# Editing a minibinder against a DUF1801 domain-containing protein

The target is a DUF1801 domain-containing protein from Rhodobacterales.

Target sequence: MHEFPSQDVENAFMAFPDPVRSGLVTLRGVILDVAAGLPQVGQVEECLKGGRPTYQVPDNMAATMLQLGMVKPGQFALFGPSRVVSVFRTEHEDDFRFDGSQAIVFASENEIRPEALSGLIDHALTYHLRKLISCWR

Starting binder sequence: NIEEEFEIFYKRALKKFLSSDPEKSLDTQDDFYDTIIDYLEENKKKFTKKDMKIFKKEFKKYKKKFSKVFDEKMEAAAQ

Co-folded model of the target and the binder:
Amino acid sequence: MHEFPSQDVENAFMAFPDPVRSGLVTLRGVILDVAAGLPQVGQVEECLKGGRPTYQVPDNMAATMLQLGMVKPGQFALFGPSRVVSVFRTEHEDDFRFDGSQAIVFASENEIRPEALSGLIDHALTYHLRKLISCWR
Amino acid sequence: NIEEEFEIFYKRALKKFLSSDPEKSLDTQDDFYDTIIDYLEENKKKFTKKDMKIFKKEFKKYKKKFSKVFDEKMEAAAQ
């Protein structure tokens, strides 16, 4: 349901091989659905950086970044800053697979748990902004 | 002086960023922004209205500077 912001972003998603593409499109939907429920972050920017779909809070004083990509054939990931991913890992270690300190990895769309990932995405999009807003008040 | 602190933060972050693997770029960017936000948190009670205006201007400026370097590194790594 979320339109792509540009042909370049759409082409990047369509270039991924199935079934990785289907999983990445699903993760995209979860990110954008969570962002839509967070009016304080504004319109989340979707773009490419180094060929990866990238999600950022707009240039309004905070710049948390989430990325999507393939990590190897048949495996795709949601990338975030280590300090955000580590909190999620502590809470969900048994429920998800991780690659290094920044990636939550999936072999299939069926491994995506939107309700748990919503907490991660909310955290990633808001943690710097919350500090900034409290300082501006 | 706020402008001087930002230059120190940026030079330190840039040095670390340019020497890091492209796959670690999310953390080095996050560390840079977190350093700036920690600085604000440590000083917010002392900041005058003028200080706050300078801080916001400098943050916007260096966010743009770092974003450009980040994009250049990510594009180079994608080749």
């Amino acid at each position: 349901m979320h339109e792509f912001p540009s042909q370049d972003v759409e082409n990047a998603f369509m270039a991924f091989p199935d079934p990785v593409r289907s999983g990445l499109v699903t993760l995209r939907g979860v990110i954008l659905d969570v962002a839509a429920g967070l009016p304080q972050v504004g319109q989340v920017e979707e773009c490419l950086k180094g060929g990866r779909p990238t999600y950022q809070v707009p240039d309004n004083m905070a710049a948390t970044m989430l990325q999507l990509g393939m990590v190897k054939p048949g495996q795709f990931a949601l990338f975030g800053p280590s300090r955000v991913v580590s909190v999620f890992r502590t809470e969900h270690e048994d429920d998800f697979r991780f690659d290094g300190s920044q990636a939550i990895v999936f072999a299939s769309e069926n491994e995506i748990r939107p309700e748990a990932l919503s907490g991660l995405i909310d955290h990633a999009l808001t943690y710097h902004l919350r500090k900034l807003i409290s300082c501006w008040r | 002086n706020i402008e001087e602190e930002f230059e120190i933060f940026y030079k330190r972050a840039l040095k670390k960023f340019l020497s890091s693997d492209p796959e670690k770029s999310l953390d080095t960017q996050d560390d840079f922004y977190d350093t700036i936000i920690d600085y604000l948190e440590e000083n917010k009670k002392k900041f005058t209205k003028k200080d706050m205006k300078i801080f916001k201007k400098e943050f916007k400026k260096y966010k743009k500077k770092f974003s450009k370097v980040f994009d250049e590194k990510m594009e180079a790594a994608a080749q």

All structures here are modeled, so read every effect on binding as a prediction, not a measurement.

## The binder's second and third helices

The first variant changes I to Y at position 37 and D to Q at position 71. The binder's I37 rests against target H128, K131 and L132, while D71 forms a salt bridge with target K49. Grafting these edits onto the starting design, our initial baseline, sharply loosens its predicted grip. No reliable bound arrangement emerges, so there are no new contacts to inspect. Tyrosine may be too bulky here, though the missing charge could also matter.

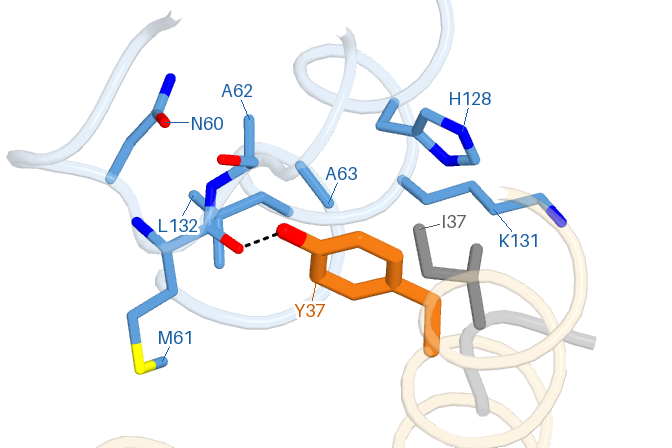
I to Y at position 37 near target H128, K131 and L132, with the old side chain gray, the new one orange and target residues blue. Here and below, any dashes link polar atoms that lie close in one sampled model; the description keeps to bonds found in a majority of the models.

Next come D to L at position 27 and K to L at position 44. D27 hydrogen-bonds to target S82 and touches Q102; K44 lies against target C135. Placed in the baseline, the pair shifts predicted binding unfavorably. L44 still meets C135, but L27 keeps contact only with Q102, and binder D30 and D31 lose their salt bridges to target R83. Leucine's side chain cannot hydrogen-bond, which may unsettle this polar patch.

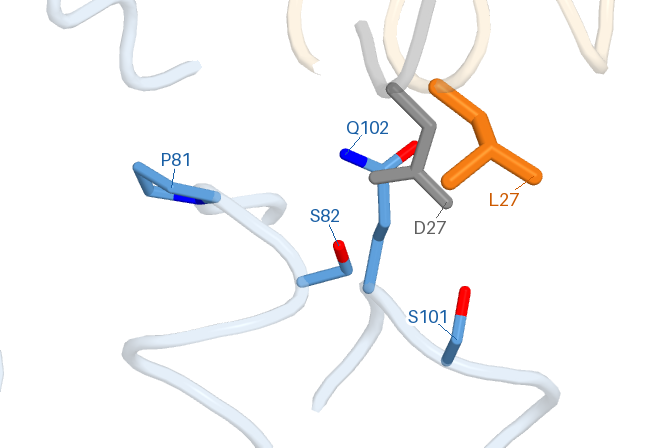
D to L at position 27, beside target S82 and Q102.

Now try K to Q at position 60 with F to L at position 70. K60 has no lasting contact, and F70 leans on target K49 and M65. My guess from the model is that binding stays about the same. Q60 only grazes target M61. L70 keeps M65 while binder M74 picks up K49, perhaps compensating for the smaller side chain.

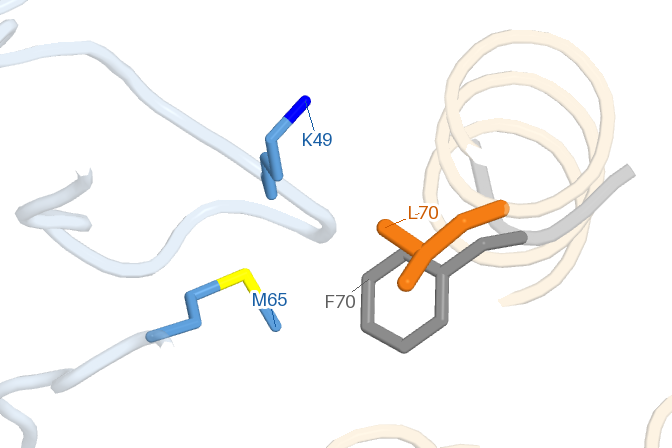
F to L at position 70, with target K49 and M65.

## Around the target's M61 loop

This variant combines F to M at position 59 and K to V at position 63. F59 touches target M61; K63 touches target D59 and hydrogen-bonds to the backbone of A62. Grafting both onto the baseline improves its predicted grip, and they carry forward. M59 reaches target L132 and W136, whereas V63 has no persistent partner. Flexible methionine may fit this hydrophobic surface better than a rigid ring, but the edits are not tested separately.

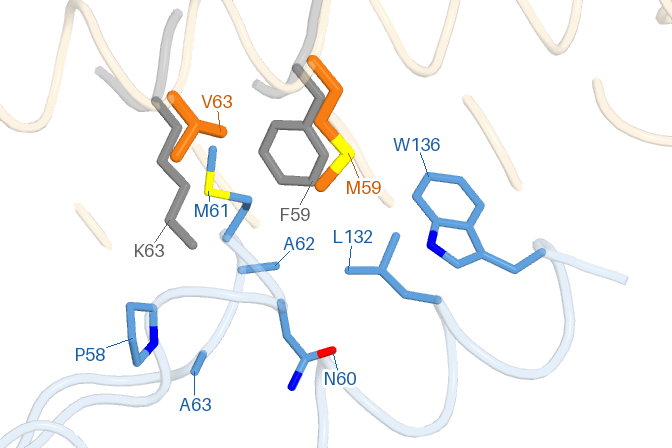
F to M at position 59 and K to V at position 63, near target M61, A62, L132 and W136.

On the new baseline, take K to D at position 24 and Y to L at position 33. K24 skims target S101 and Q102, and Y33 sits against target A62. Together they leave predicted binding roughly where it was. D24 remains peripheral, while L33 touches target A62, A63 and H128. Leucine seems an adequate nonpolar substitute in this setting.

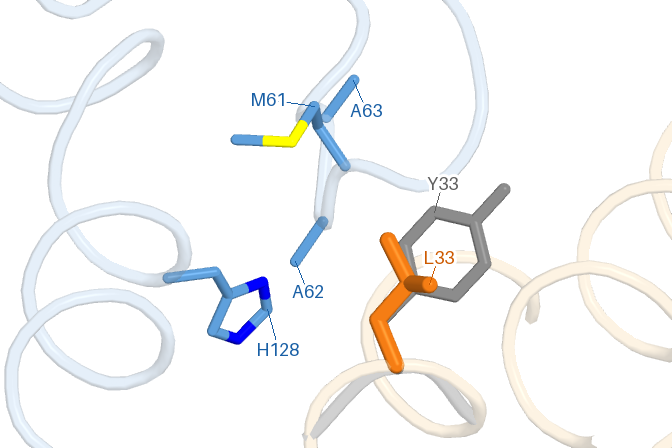
Y to L at position 33, with target A62, A63 and H128.

## Along the interface and its edges

The following variant has K to E at position 24 and D to A at position 30. Unlike the marginal K24, D30 is well connected: it touches target P81, forms a salt bridge with R83 and hydrogen-bonds to Y127. I expect little change in binding. E24 just brushes target Q102, and A30 retains only packing against R83, but binder Y33 and I36 now meet target M61. That packing may offset the lost polar bonds.

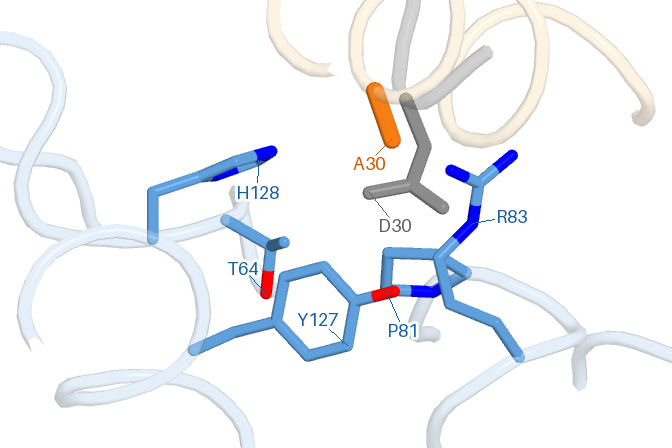
D to A at position 30, near target P81, R83 and Y127.

Consider E to Y at position 23 with E to W at position 75. E23 makes a backbone hydrogen bond to target Q102, and E75 bonds to the backbone of target G50. Adding these edits loosens the baseline's modeled hold. Y23 preserves its backbone bond, but W75 scarcely reaches G50. Large aromatic groups may find little to bury themselves against at these edges.

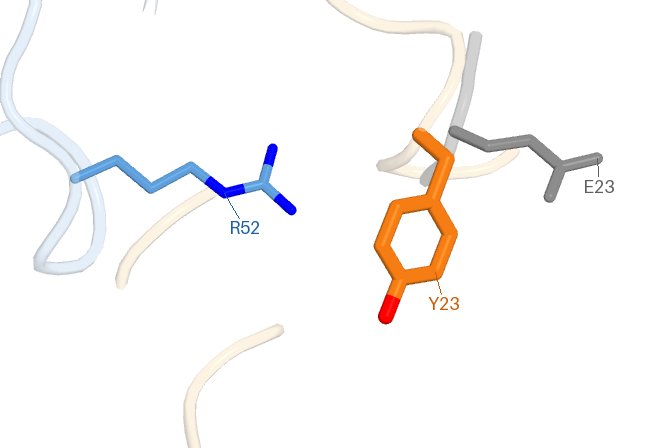
E to Y at position 23, shown with the target's R52.

Y to L at position 33 returns, paired with L to A at position 40. Y33 contacts target A62, and L40 contacts target C135. In the baseline, these edits leave predicted binding essentially level. L33 moves to target H128, and A40 still reaches C135. Binder E41 and M52 gain contacts with target C135 and W136, respectively, possibly making up for the shorter side chain.

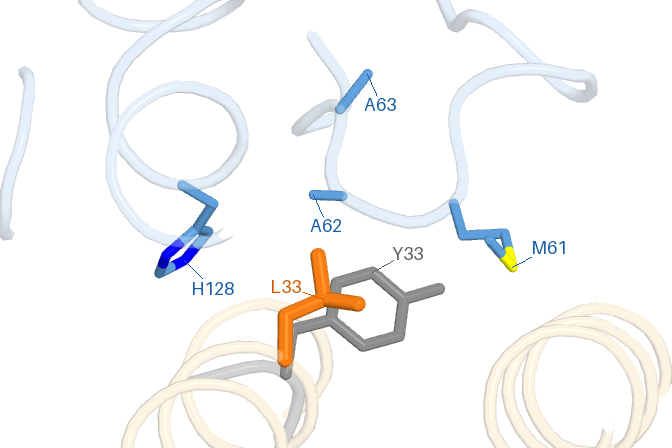
Y to L at position 33, among target M61, A62, A63 and H128.

Next are Q to E at position 29 and K to L at position 44. Q29 lightly touches target M65, and K44 meets target C135. My reading of the model is that the pair weakens binding. Both new residues keep those contacts, which therefore explain little, although binder D34 loses its hydrogen bond to target H128. Both variants containing L44 fall behind, but each includes another edit.

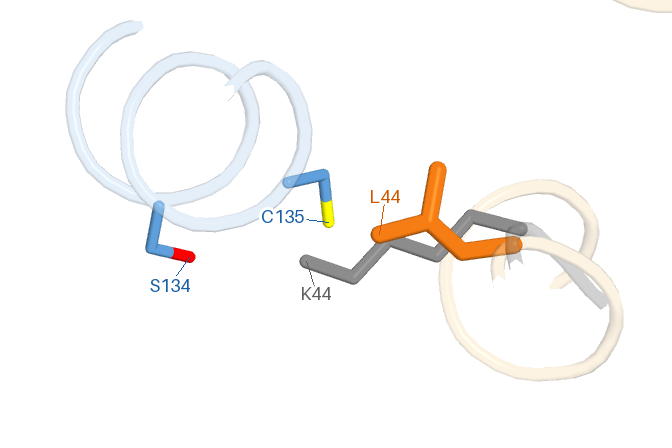
K to L at position 44, beside target S134 and C135.

Another variant makes D to Y at position 30 and F to Q at position 70. D30 engages target P81, R83 and Y127, while F70 covers target K49 and M65. Grafting them onto the baseline reduces its predicted grip. Y30 spreads across target T64, P81, R83, Y127 and H128 and adds hydrogen bonds, but loses the salt bridge. Q70 hardly touches M65. Losing hydrophobic packing there may outweigh the broader contact, or tyrosine may crowd its site.

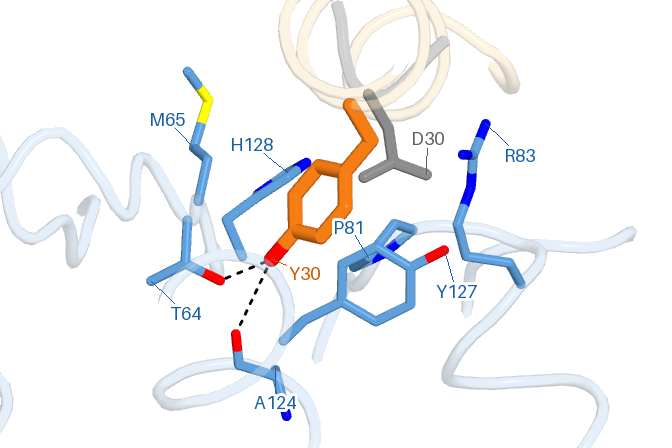
D to Y at position 30, surrounded by target T64, P81, R83, Y127 and H128.

Now pair K to D at position 24 with K to V at position 60. K24 lies at the fringe of target S101 and Q102, and K60 has no regular partner. Introduced into the baseline, they leave computed binding much as it was. D24 grazes Q102, and V60 gains contact with target N60. Both sites appear tolerant, probably because they are peripheral.

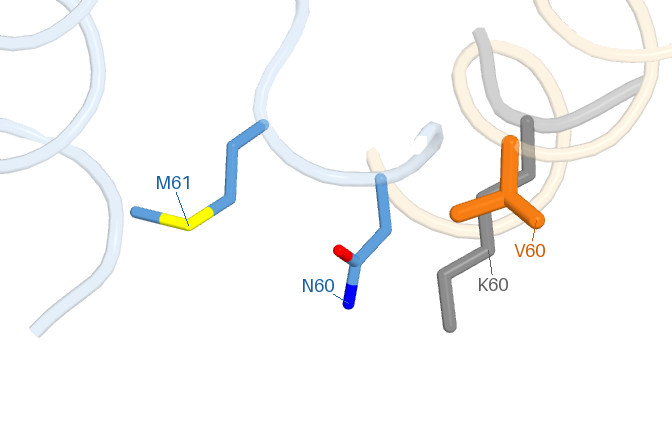
K to V at position 60, near target N60 and M61.

Then come E to T at position 41 and F to Y at position 70. E41 rests on target K131, and F70 on target K49 and M65. I would predict about the same binding. The shorter T41 loses its contact, while Y70 keeps both partners. Tyrosine preserves the ring, consistent with position 70 needing mainly nonpolar surface.

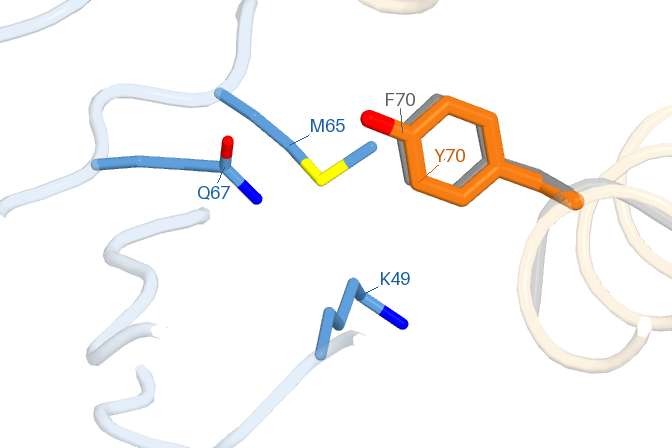
F to Y at position 70, with target K49, M65 and Q67.

## The target's C-terminal end

Here the edits are K to Y at position 44 and M to R at position 52. K44 touches target C135, while M52 only skims C135 and W136. Grafting the pair onto the baseline tightens its predicted grip, and both are kept. Y44 stays on C135, R52 settles against W136, and binder L40 gains target L132. Arginine's long, flat-ended side chain suits a tryptophan ring, and tyrosine may cover C135 better; either could supply the gain.

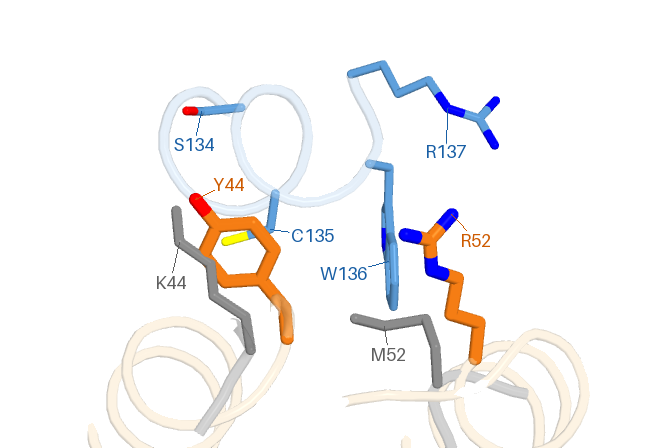
K to Y at position 44 and M to R at position 52, beside target C135 and W136.

## Between the target's R83 and M61

Onto this baseline go S to N at position 20 and D to A at position 30. S20, in a loop, makes no sustained contact; D30 still engages target P81, R83 and Y127. These edits shift predicted binding favorably and join the baseline. N20 also lacks a steady partner. A30 nestles against P81 and R83, and binder F32, Y33 and I36 gather on target M61. A smaller residue may let the helix sit differently. However, A30 brings no net gain in the earlier variant, so N20 or the changed background may matter.

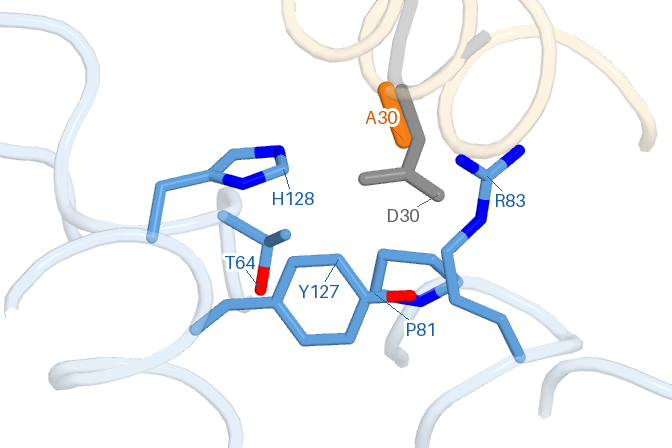
D to A at position 30, with target T64, P81, R83, Y127 and H128.

The next variant carries Q to H at position 29 and Y to L at position 33. Q29 now rests on target M65, and Y33 on target M61. My guess from the model is that these edits weaken binding. H29 keeps M65 and L33 touches M61 and T64, but binder F32 loses M61. Since L33 is tolerated earlier, either histidine or a disturbance of the newer M61 cluster may be responsible.

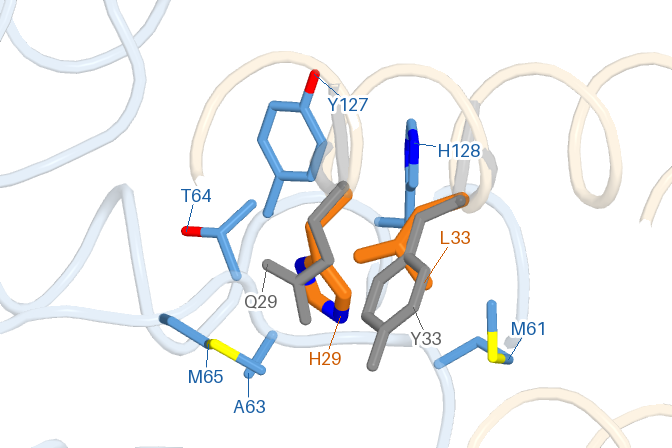
Q to H at position 29 and Y to L at position 33, near target M61, T64 and M65.

Take L to A at position 40 with M to F at position 59. L40 covers target C135 and W136, and M59 contacts target N60, M61 and L132. Grafting these onto the baseline greatly loosens its predicted grip. A40 is left grazing C135, F59 keeps M61 and L132 but loses N60, and binder E41 lets go of target K131. Earlier tolerance of A40 casts suspicion on restoring phenylalanine, although L40 may matter more now that it also reaches W136.

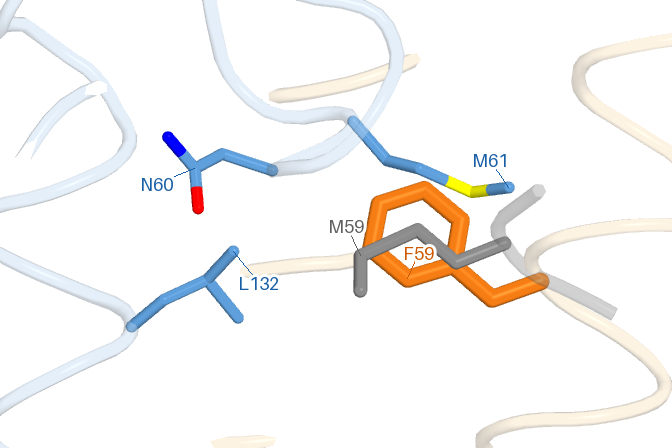
M to F at position 59, with target N60, M61 and L132.

Now consider E to N at position 23 and D to Y at position 34. E23 has its backbone bond to target Q102; D34 forms a salt bridge with target R83 and a hydrogen bond with H128. Placed in the baseline, they shift predicted binding strongly for the worse. N23 keeps its bond. Y34 packs against R83, Y127 and H128 without the polar bonds, and binder F32 and Y33 leave target M61. Replacing a paired charge with bulk is a plausible cause, though both variants that replace E23 lose ground.

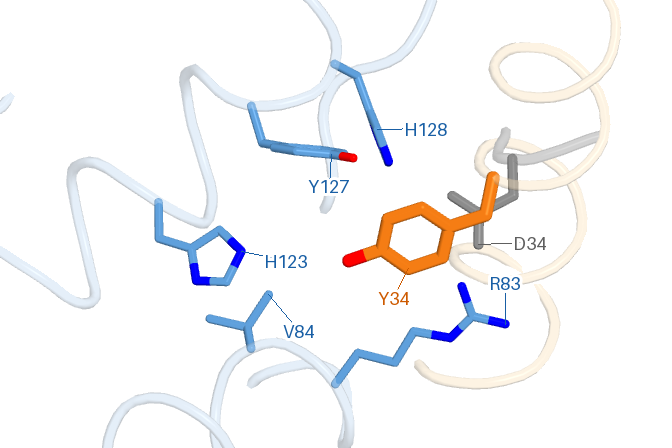
D to Y at position 34, near target R83, Y127 and H128.

## What this target wants from a binder

The best design carries N20, A30, Y44, R52, M59 and V63. It is predicted to bind far better than the starting design, and its interface is modeled with confidence.

Final binder sequence: NIEEEFEIFYKRALKKFLSNDPEKSLDTQADFYDTIIDYLEENYKKFTKKDRKIFKKEMKKYVKKFSKVFDEKMEAAAQ

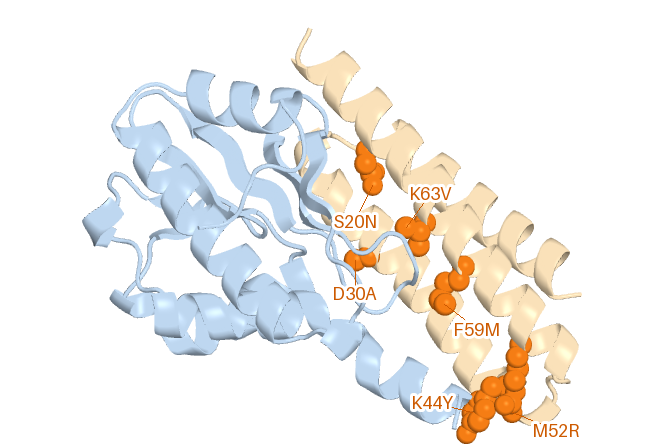
The final complex, with the target pale blue, the binder pale orange and side chains that differ from the start as orange spheres.

The predictions favor hydrophobic packing flanked by well-placed acidic residues. Binder F32, Y33, I36, M59 and V63 surround target M61, with flexible methionine apparently suiting position 59. Binder I37 fits against target H128, K131 and L132, while L40, Y44, R52 and F55 cover target C135 and W136 with nonpolar or flat side chains. Binder L26, never varied, and F70 share target M65; position 70 accepts leucine or tyrosine too.

On the polar side, the models favor binder D27 for hydrogen bonds to target S82, and D31 and D34 opposite target R83. Between them, small alanine suits position 30. Positions 24 and 60 appear permissive.

The predictions disfavor tyrosine at binder positions 30, 34 and 37, aromatics at the edge positions 23 and 75, leucine at 27 and 44, and glutamine at 70. They also favor leaving E23 and Q29 alone, and not combining A40 with F59. Because every variant pairs edits, these preferences are inferences, and they can shift with the surrounding sequence.